A tyrosine on a helix is the most distinctive residue of the site considered here, on a teichoic acid biosynthesis protein from Tetragenococcus. The site also takes in a short strand and several loops.

Target sequence: MPDVKRVIKNYREKMNNVTFSRQVEYQKAFEKYKVNDNVILYESFHGKGMTDNPFAIFKYLLNNPEFKNMKHVWVLNNSEDNEYYSYYKKFNNVEFIKTHTKQYFYYLSSAKYLINSVSFPPYFLKKR

Starting minibinder, 64 residues: MSRETRIRVNRPLSDEKVDELLRAFISAAGDARYIIEAPTESGIVYLEADPLEGEAEFIKRTDR

Predicted complex (target, then binder):
Amino acid sequence: MPDVKRVIKNYREKMNNVTFSRQVEYQKAFEKYKVNDNVILYESFHGKGMTDNPFAIFKYLLNNPEFKNMKHVWVLNNSEDNEYYSYYKKFNNVEFIKTHTKQYFYYLSSAKYLINSVSFPPYFLKKR
Amino acid sequence: MSRETRIRVNRPLSDEKVDELLRAFISAAGDARYIIEAPTESGIVYLEADPLEGEAEFIKRTDR
């Protein structure tokens, strides 16, 4: 019984430390990088797919000549299982990243437009 | 059913650019509510647009 309570406590402390570490990494990126005016970051369903309105917006902008200079960055945590990954990874102006990586914090803090079907992380409210 | 799409602008709000992109977003996904969040020196300004109603409304800064 003591081992179970200790395991639960250690898990909760580990998750709190992970959340704080992510906040710190976001804040470092936010302070370090300037906004990139040509970048749009897309995330649907916590990075589980290329779906919903972010995907519709992405397809429209990708094929619109007025937006030909934009770089489209998708949060996609399991690209091997996504039916659209194989097709869109071939585009020079489409990039795929995973949550909570250095690239995630870079784009979250520096993309000019962020389009999300759910919500941004709780530490996301930094002024520019 | 209504779904919301959150759009964060990581630059101070620019009227011309916001209008241009909002029109493009509405054209691309015309059945969703949009909430655009833009940082300013005084806080977060929320702009809400409902393309089914064809209007844009400003939602004052709110506590979550």

All structures and binding changes are computed from predicted interfaces, and none is measured. Each variant carries substitutions in the template, the best binder so far. The starting design has no reliable pose, so its residues have no assignable contacts.

## Variant 1

Asp19Glu lengthens an acidic side chain in the binder's first helix, and Ala29Pro stiffens a loop. The variant seems, in prediction, to bind less strongly than the template and is dropped. Its placement is uncertain, so contacts offer no explanation.

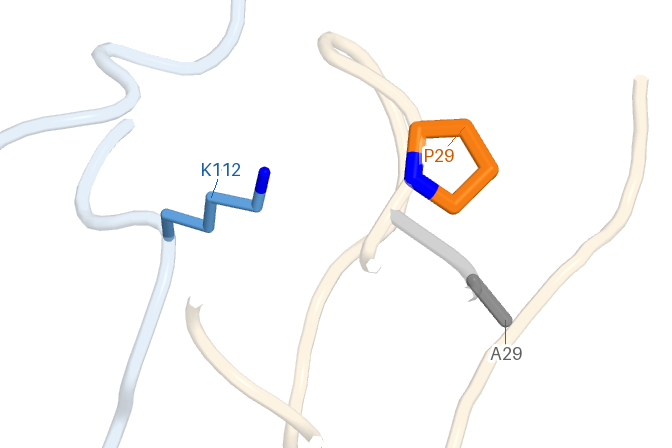
Ala29Pro near target Lys112, with the old binder laid onto the new pose, the old side chain gray, the new one orange and the target blue. Dashes in these pictures mark polar contacts in a single prediction; the text counts only contacts that most of the models share.

## Variant 2

Ile7Phe and Arg8Val alter the binder's first strand, and Pro39Tyr its second. Computationally, this binder compares unfavorably with the template. No credible pose emerges to show whether the added rings or the lost charge matter.

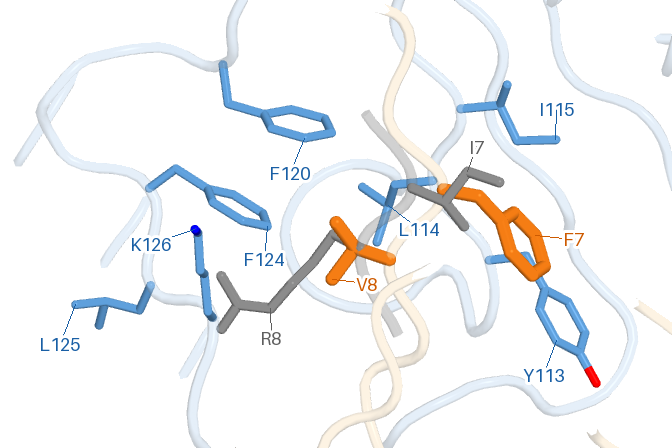
Arg8Val and Ile7Phe with target residues including Tyr113, Leu114, Ile115, Phe120 and Phe124.

## Variant 3

Asn10Lys and Arg11Gln shift a positive charge one place along a binder loop. With both applied, predicted binding is reduced. The complex remains unresolved, and the template stays.

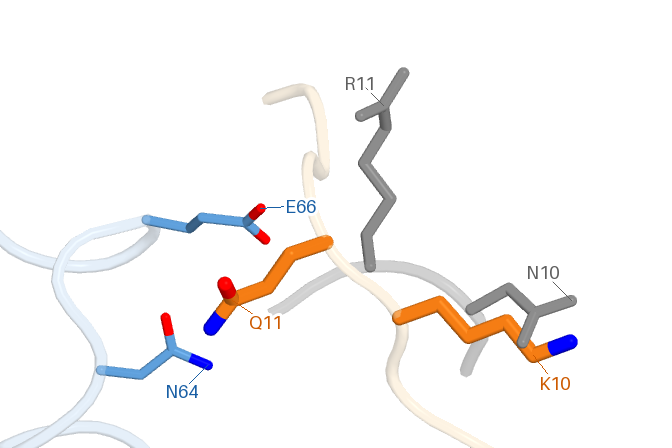
Asn10Lys and Arg11Gln near target Asn64 and Glu66, with the old binder laid onto the new pose.

## Variant 4

Glu37Lys reverses a charge on the binder's second strand. The modelled variant seems to bind about as strongly as the template and is not kept. Lys37 lies near target Lys126, a pairing of like charges unlikely to help.

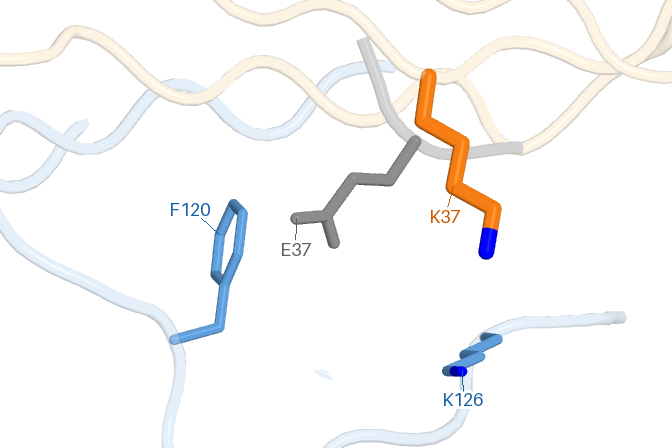
Glu37Lys with target Phe120 and Lys126.

## Variant 5

Asn10Ser and Ala29Arg change binder loops, while Phe25Ile removes a ring from the first helix. Computed binding is less favorable than the template's. Without a dependable pose, the cause is unknown.

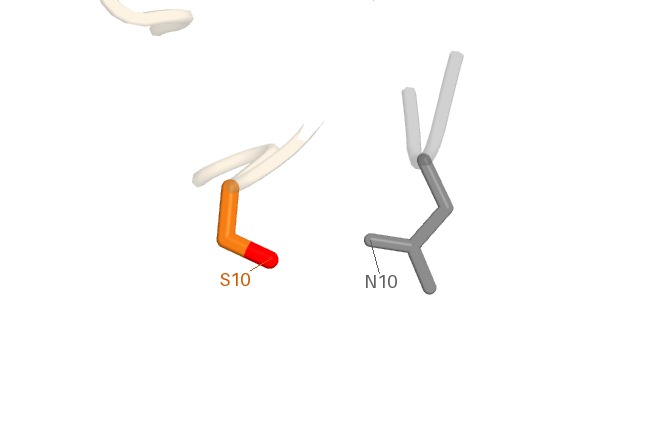
Asn10Ser, with the old binder laid onto the new pose and no target residue close enough to draw.

## Variant 6

Thr5Gln in the first strand accompanies Asn10Asp in the following loop and Ser27Val in the helix. With these applied, binding is expected to weaken, and the pose stays undefined. All three variants replacing binder Asn10 fare worse, although none isolates it.

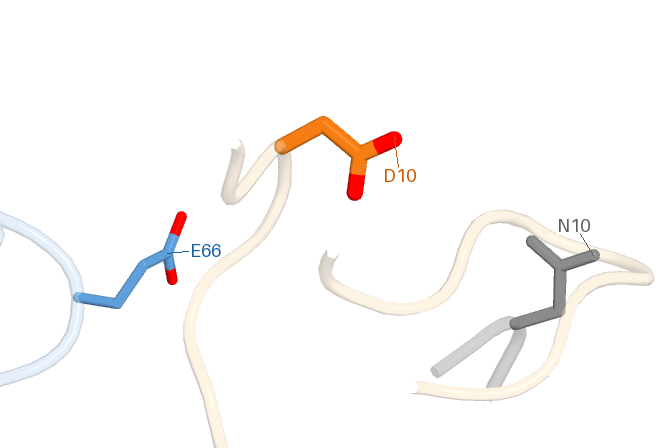
Asn10Asp near target Glu66, with the old binder laid onto the new pose.

## Variant 7

Arg6Glu reverses a charge on the first strand, and Phe25Tyr adds a hydroxyl to a ring on the helix. It seems from the prediction that this variant binds less strongly than the template. No trustworthy contacts separate the two effects.

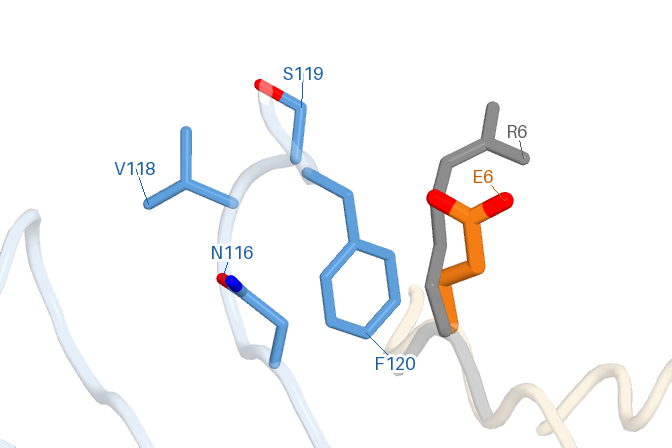
Arg6Glu with target Asn116, Val118, Ser119 and Phe120.

## Variant 8

Arg11Tyr exchanges a charged loop residue for an aromatic one. Computationally, the binder carrying it compares unfavorably with the template. Arginine appears preferable here, though the uncertain pose cannot show why.

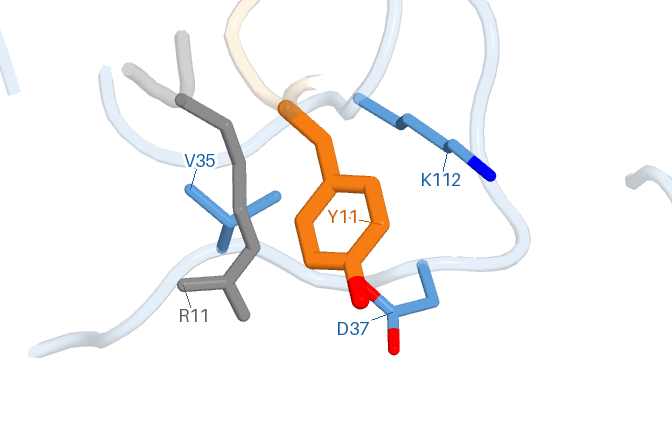
Arg11Tyr with target Val35, Asp37 and Lys112.

## Variant 9

Glu37Ser and Pro39Lys make the binder's second strand more positive. With this pair applied, modelled binding is reduced, again without interpretable contacts. The starting design remains the template.

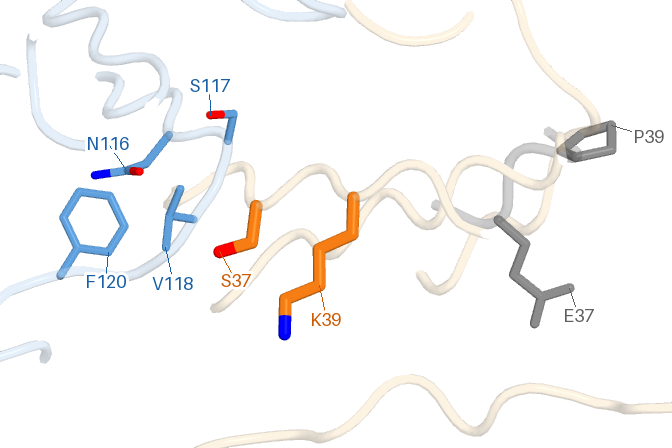
Pro39Lys and Glu37Ser near target Asn116, Ser117, Val118 and Phe120, with the old binder laid onto the new pose.

## Variant 10

Arg6Gln puts a shorter, neutral side chain on the first strand. The variant is predicted to bind more strongly than the template and replaces it.

The binder now has a defined pose. Gln6 rests against target Phe120 and forms a backbone-to-backbone hydrogen bond with target Asn116. That bond does not require glutamine, so the side chain probably helps by fitting beside the aromatic ring without burying a charge. This would also fit the result for Arg6Glu, although that substitution is not tested alone.

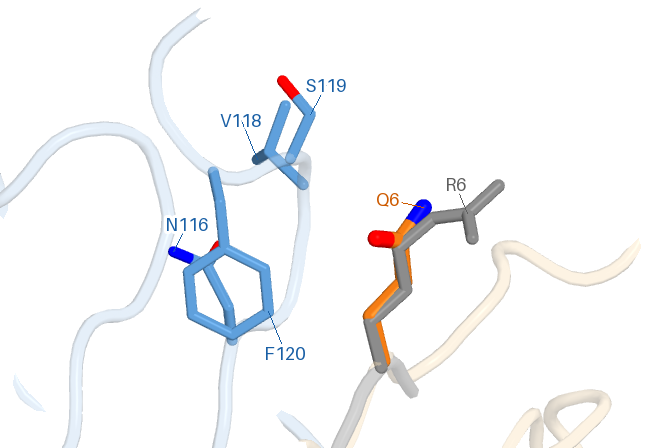
Arg6Gln with target Asn116, Val118, Ser119 and Phe120.

## Variant 11

Arg8Glu and Val9Gln change the first strand, and Ala28Ser the helix. In the template, Arg8 pairs its backbone with target Leu114 and lies against Leu114, Phe120 and Phe124. Val9 touches target Tyr113, and Ala28 touches target Tyr60.

Computed binding is far less favorable than the template's, and the variant is discarded. The defined pose disappears. More polar or shorter side chains plausibly strip nonpolar packing from both strand and helix, but no single substitution can be blamed.

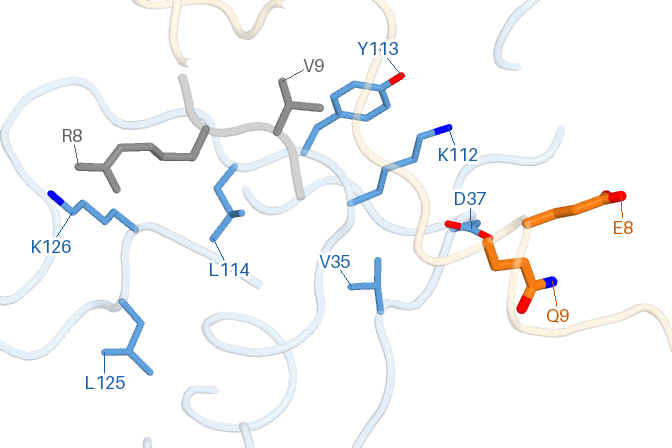
Arg8Glu and Val9Gln near target residues including Lys112, Tyr113 and Leu114, with the variant laid onto the earlier design's pose.

## Variant 12

Ala24Thr enlarges a helix residue that sits against target Tyr60. With it applied, predicted binding is reduced, so alanine stays. Thr24 only grazes target Tyr60, Leu61 and Phe67, while binder Ala28 gains contact with target Ile57. The branched side chain may shift how the helix sits.

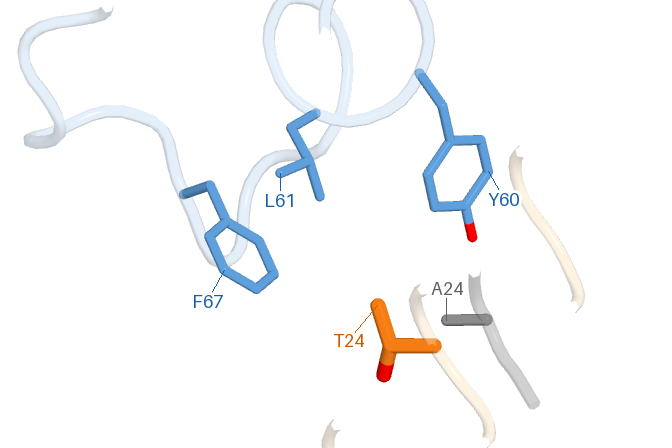
Ala24Thr with target Tyr60, Leu61 and Phe67.

## Variant 13

Ala28Val enlarges another helix residue touching target Tyr60. Tyr34Phe removes the hydroxyl from a second-strand residue that both contacts and hydrogen-bonds to target Asn53. The modelled variant seems to bind more strongly than the template, and both substitutions carry forward.

Val28 reaches target Ile57 as well as Tyr60, and binder Phe25 gains contact with Tyr60. Phe34 still meets Asn53, without the hydrogen bond. Fuller nonpolar packing along the helix is a plausible cause, although either substitution could be responsible.

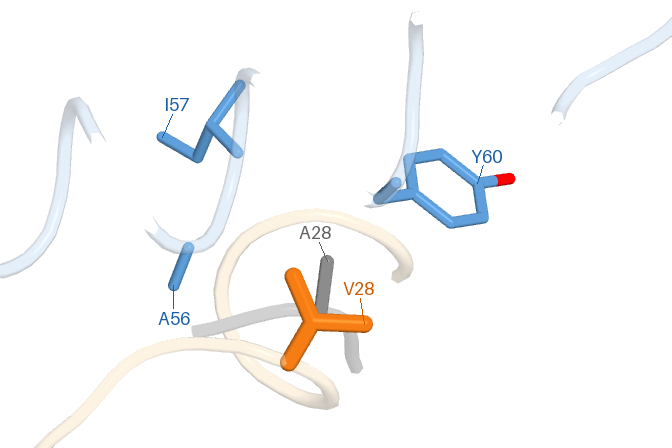
Ala28Val with target Ala56, Ile57 and Tyr60.

## Variant 14

Phe25Leu shrinks a helix residue that spans target Ile57, Tyr60 and Leu61. Computationally, this binder compares unfavorably with the template and is set aside. Leu25 retains only Ile57, and the salt bridge from binder Lys17 to target Glu66 is lost. With these neighbours, leucine probably leaves part of the ring's space unfilled.

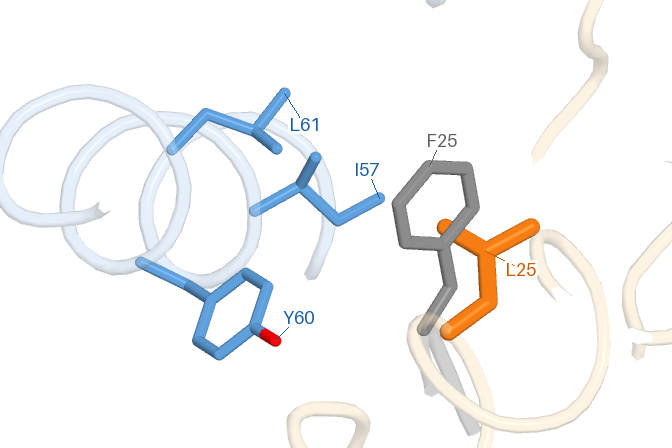
Phe25Leu with target Ile57, Tyr60 and Leu61.

## Variant 15

Ala24Thr now enters the template containing Val28 and Phe34, where Ala24 still touches target Tyr60. With it applied, predicted binding is roughly maintained, and the template is unchanged. Thr24 lies against Tyr60, but binder Phe25 loses its own contact with that ring, suggesting little net gain in packing.

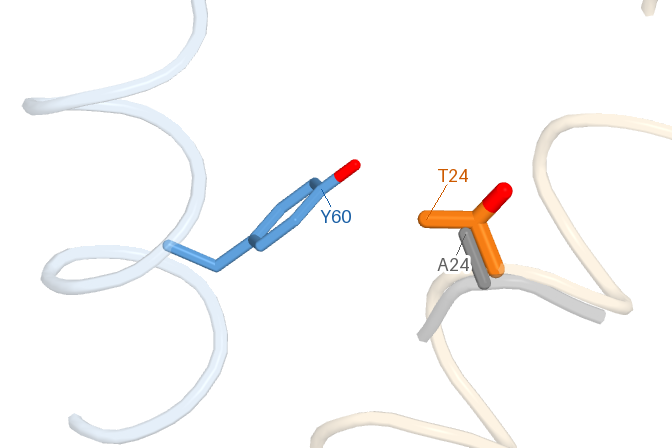
Ala24Thr with target Tyr60.

## Variant 16

Ala24Thr, Phe25Leu and Val28Ala reshape one face of the helix together. In the template, all three old residues touch target Tyr60, Phe25 and Val28 also meet Ile57, and Phe25 reaches Leu61. It seems from the prediction that this variant binds more strongly, and it becomes the template.

Thr24 now meets target Phe67, Leu25 touches Ile57, and Ala28 covers Ile57 and Tyr60. Binder Leu21 gains contact with target Tyr113, Ser27 with Tyr60, and Arg3 forms a backbone hydrogen bond to Asn53. Binder Phe34 leaves Asn53, while target Glu66 loses both its salt bridge with Lys17 and its unfavorable proximity to binder Glu20.

Neither Ala24Thr nor Phe25Leu helps alone. The smaller residue at position 28 may let the helix settle differently and accommodate both, though Val28Ala is not isolated here.

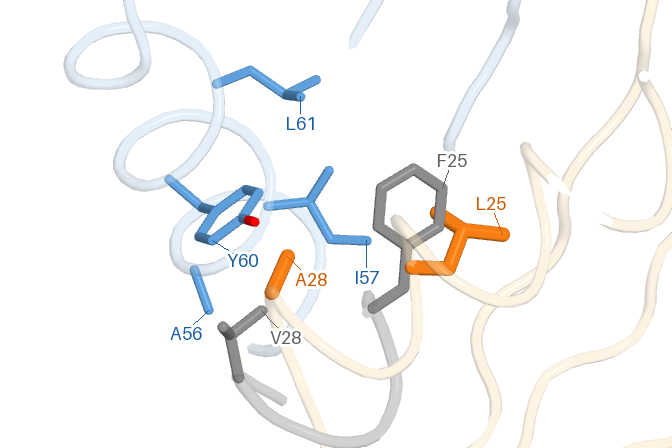
Val28Ala and Phe25Leu with target Ala56, Ile57, Tyr60 and Leu61.

## Final design and target preferences

Variant 16 is the best design overall, with predicted binding far better than at the start and a confidently modelled interface. It differs from the starting binder by Arg6Gln, Ala24Thr, Phe25Leu and Tyr34Phe.

Final sequence: MSRETQIRVNRPLSDEKVDELLRTLISAAGDARFIIEAPTESGIVYLEADPLEGEAEFIKRTDR

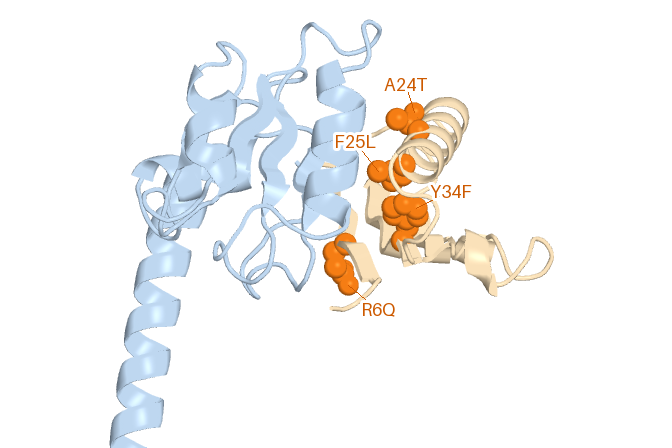
The final complex, with the target pale blue, the binder pale orange and side chains that differ from the start as orange spheres.

The predictions favor a binder strand and adjoining loop paired with the target backbone, through hydrogen bonds from Gln6, Arg8 and Asn10 to target Asn116, Leu114 and Lys112, respectively. Position 6 does best with neutral glutamine beside target Phe120. Nonpolar Ile7 and Val9 meet target Ile115 and Tyr113, and the long Arg8 side chain lies across Leu114, Phe120 and Phe124. Polar residues secure the ends: Thr5 hydrogen-bonds to target Asn53, Asn10 to the backbone of target Leu108 and Ala111, and Arg11 forms a salt bridge with target Asp37.

On the binder helix, they favor a matched set of modest side chains against target Ile57, Tyr60 and Phe67: threonine at 24, leucine at 25, serine at 27 and alanine at 28, with Leu21 against target Tyr113. They argue against a charge at position 6, tyrosine in place of Arg11 and, on evidence from combined substitutions only, replacing Asn10 or making positions 8, 9 and 28 acidic or more polar. Positions 24, 25 and 28 are best varied together, since a side chain disfavored alone can suit the modelled interface once its neighbours change.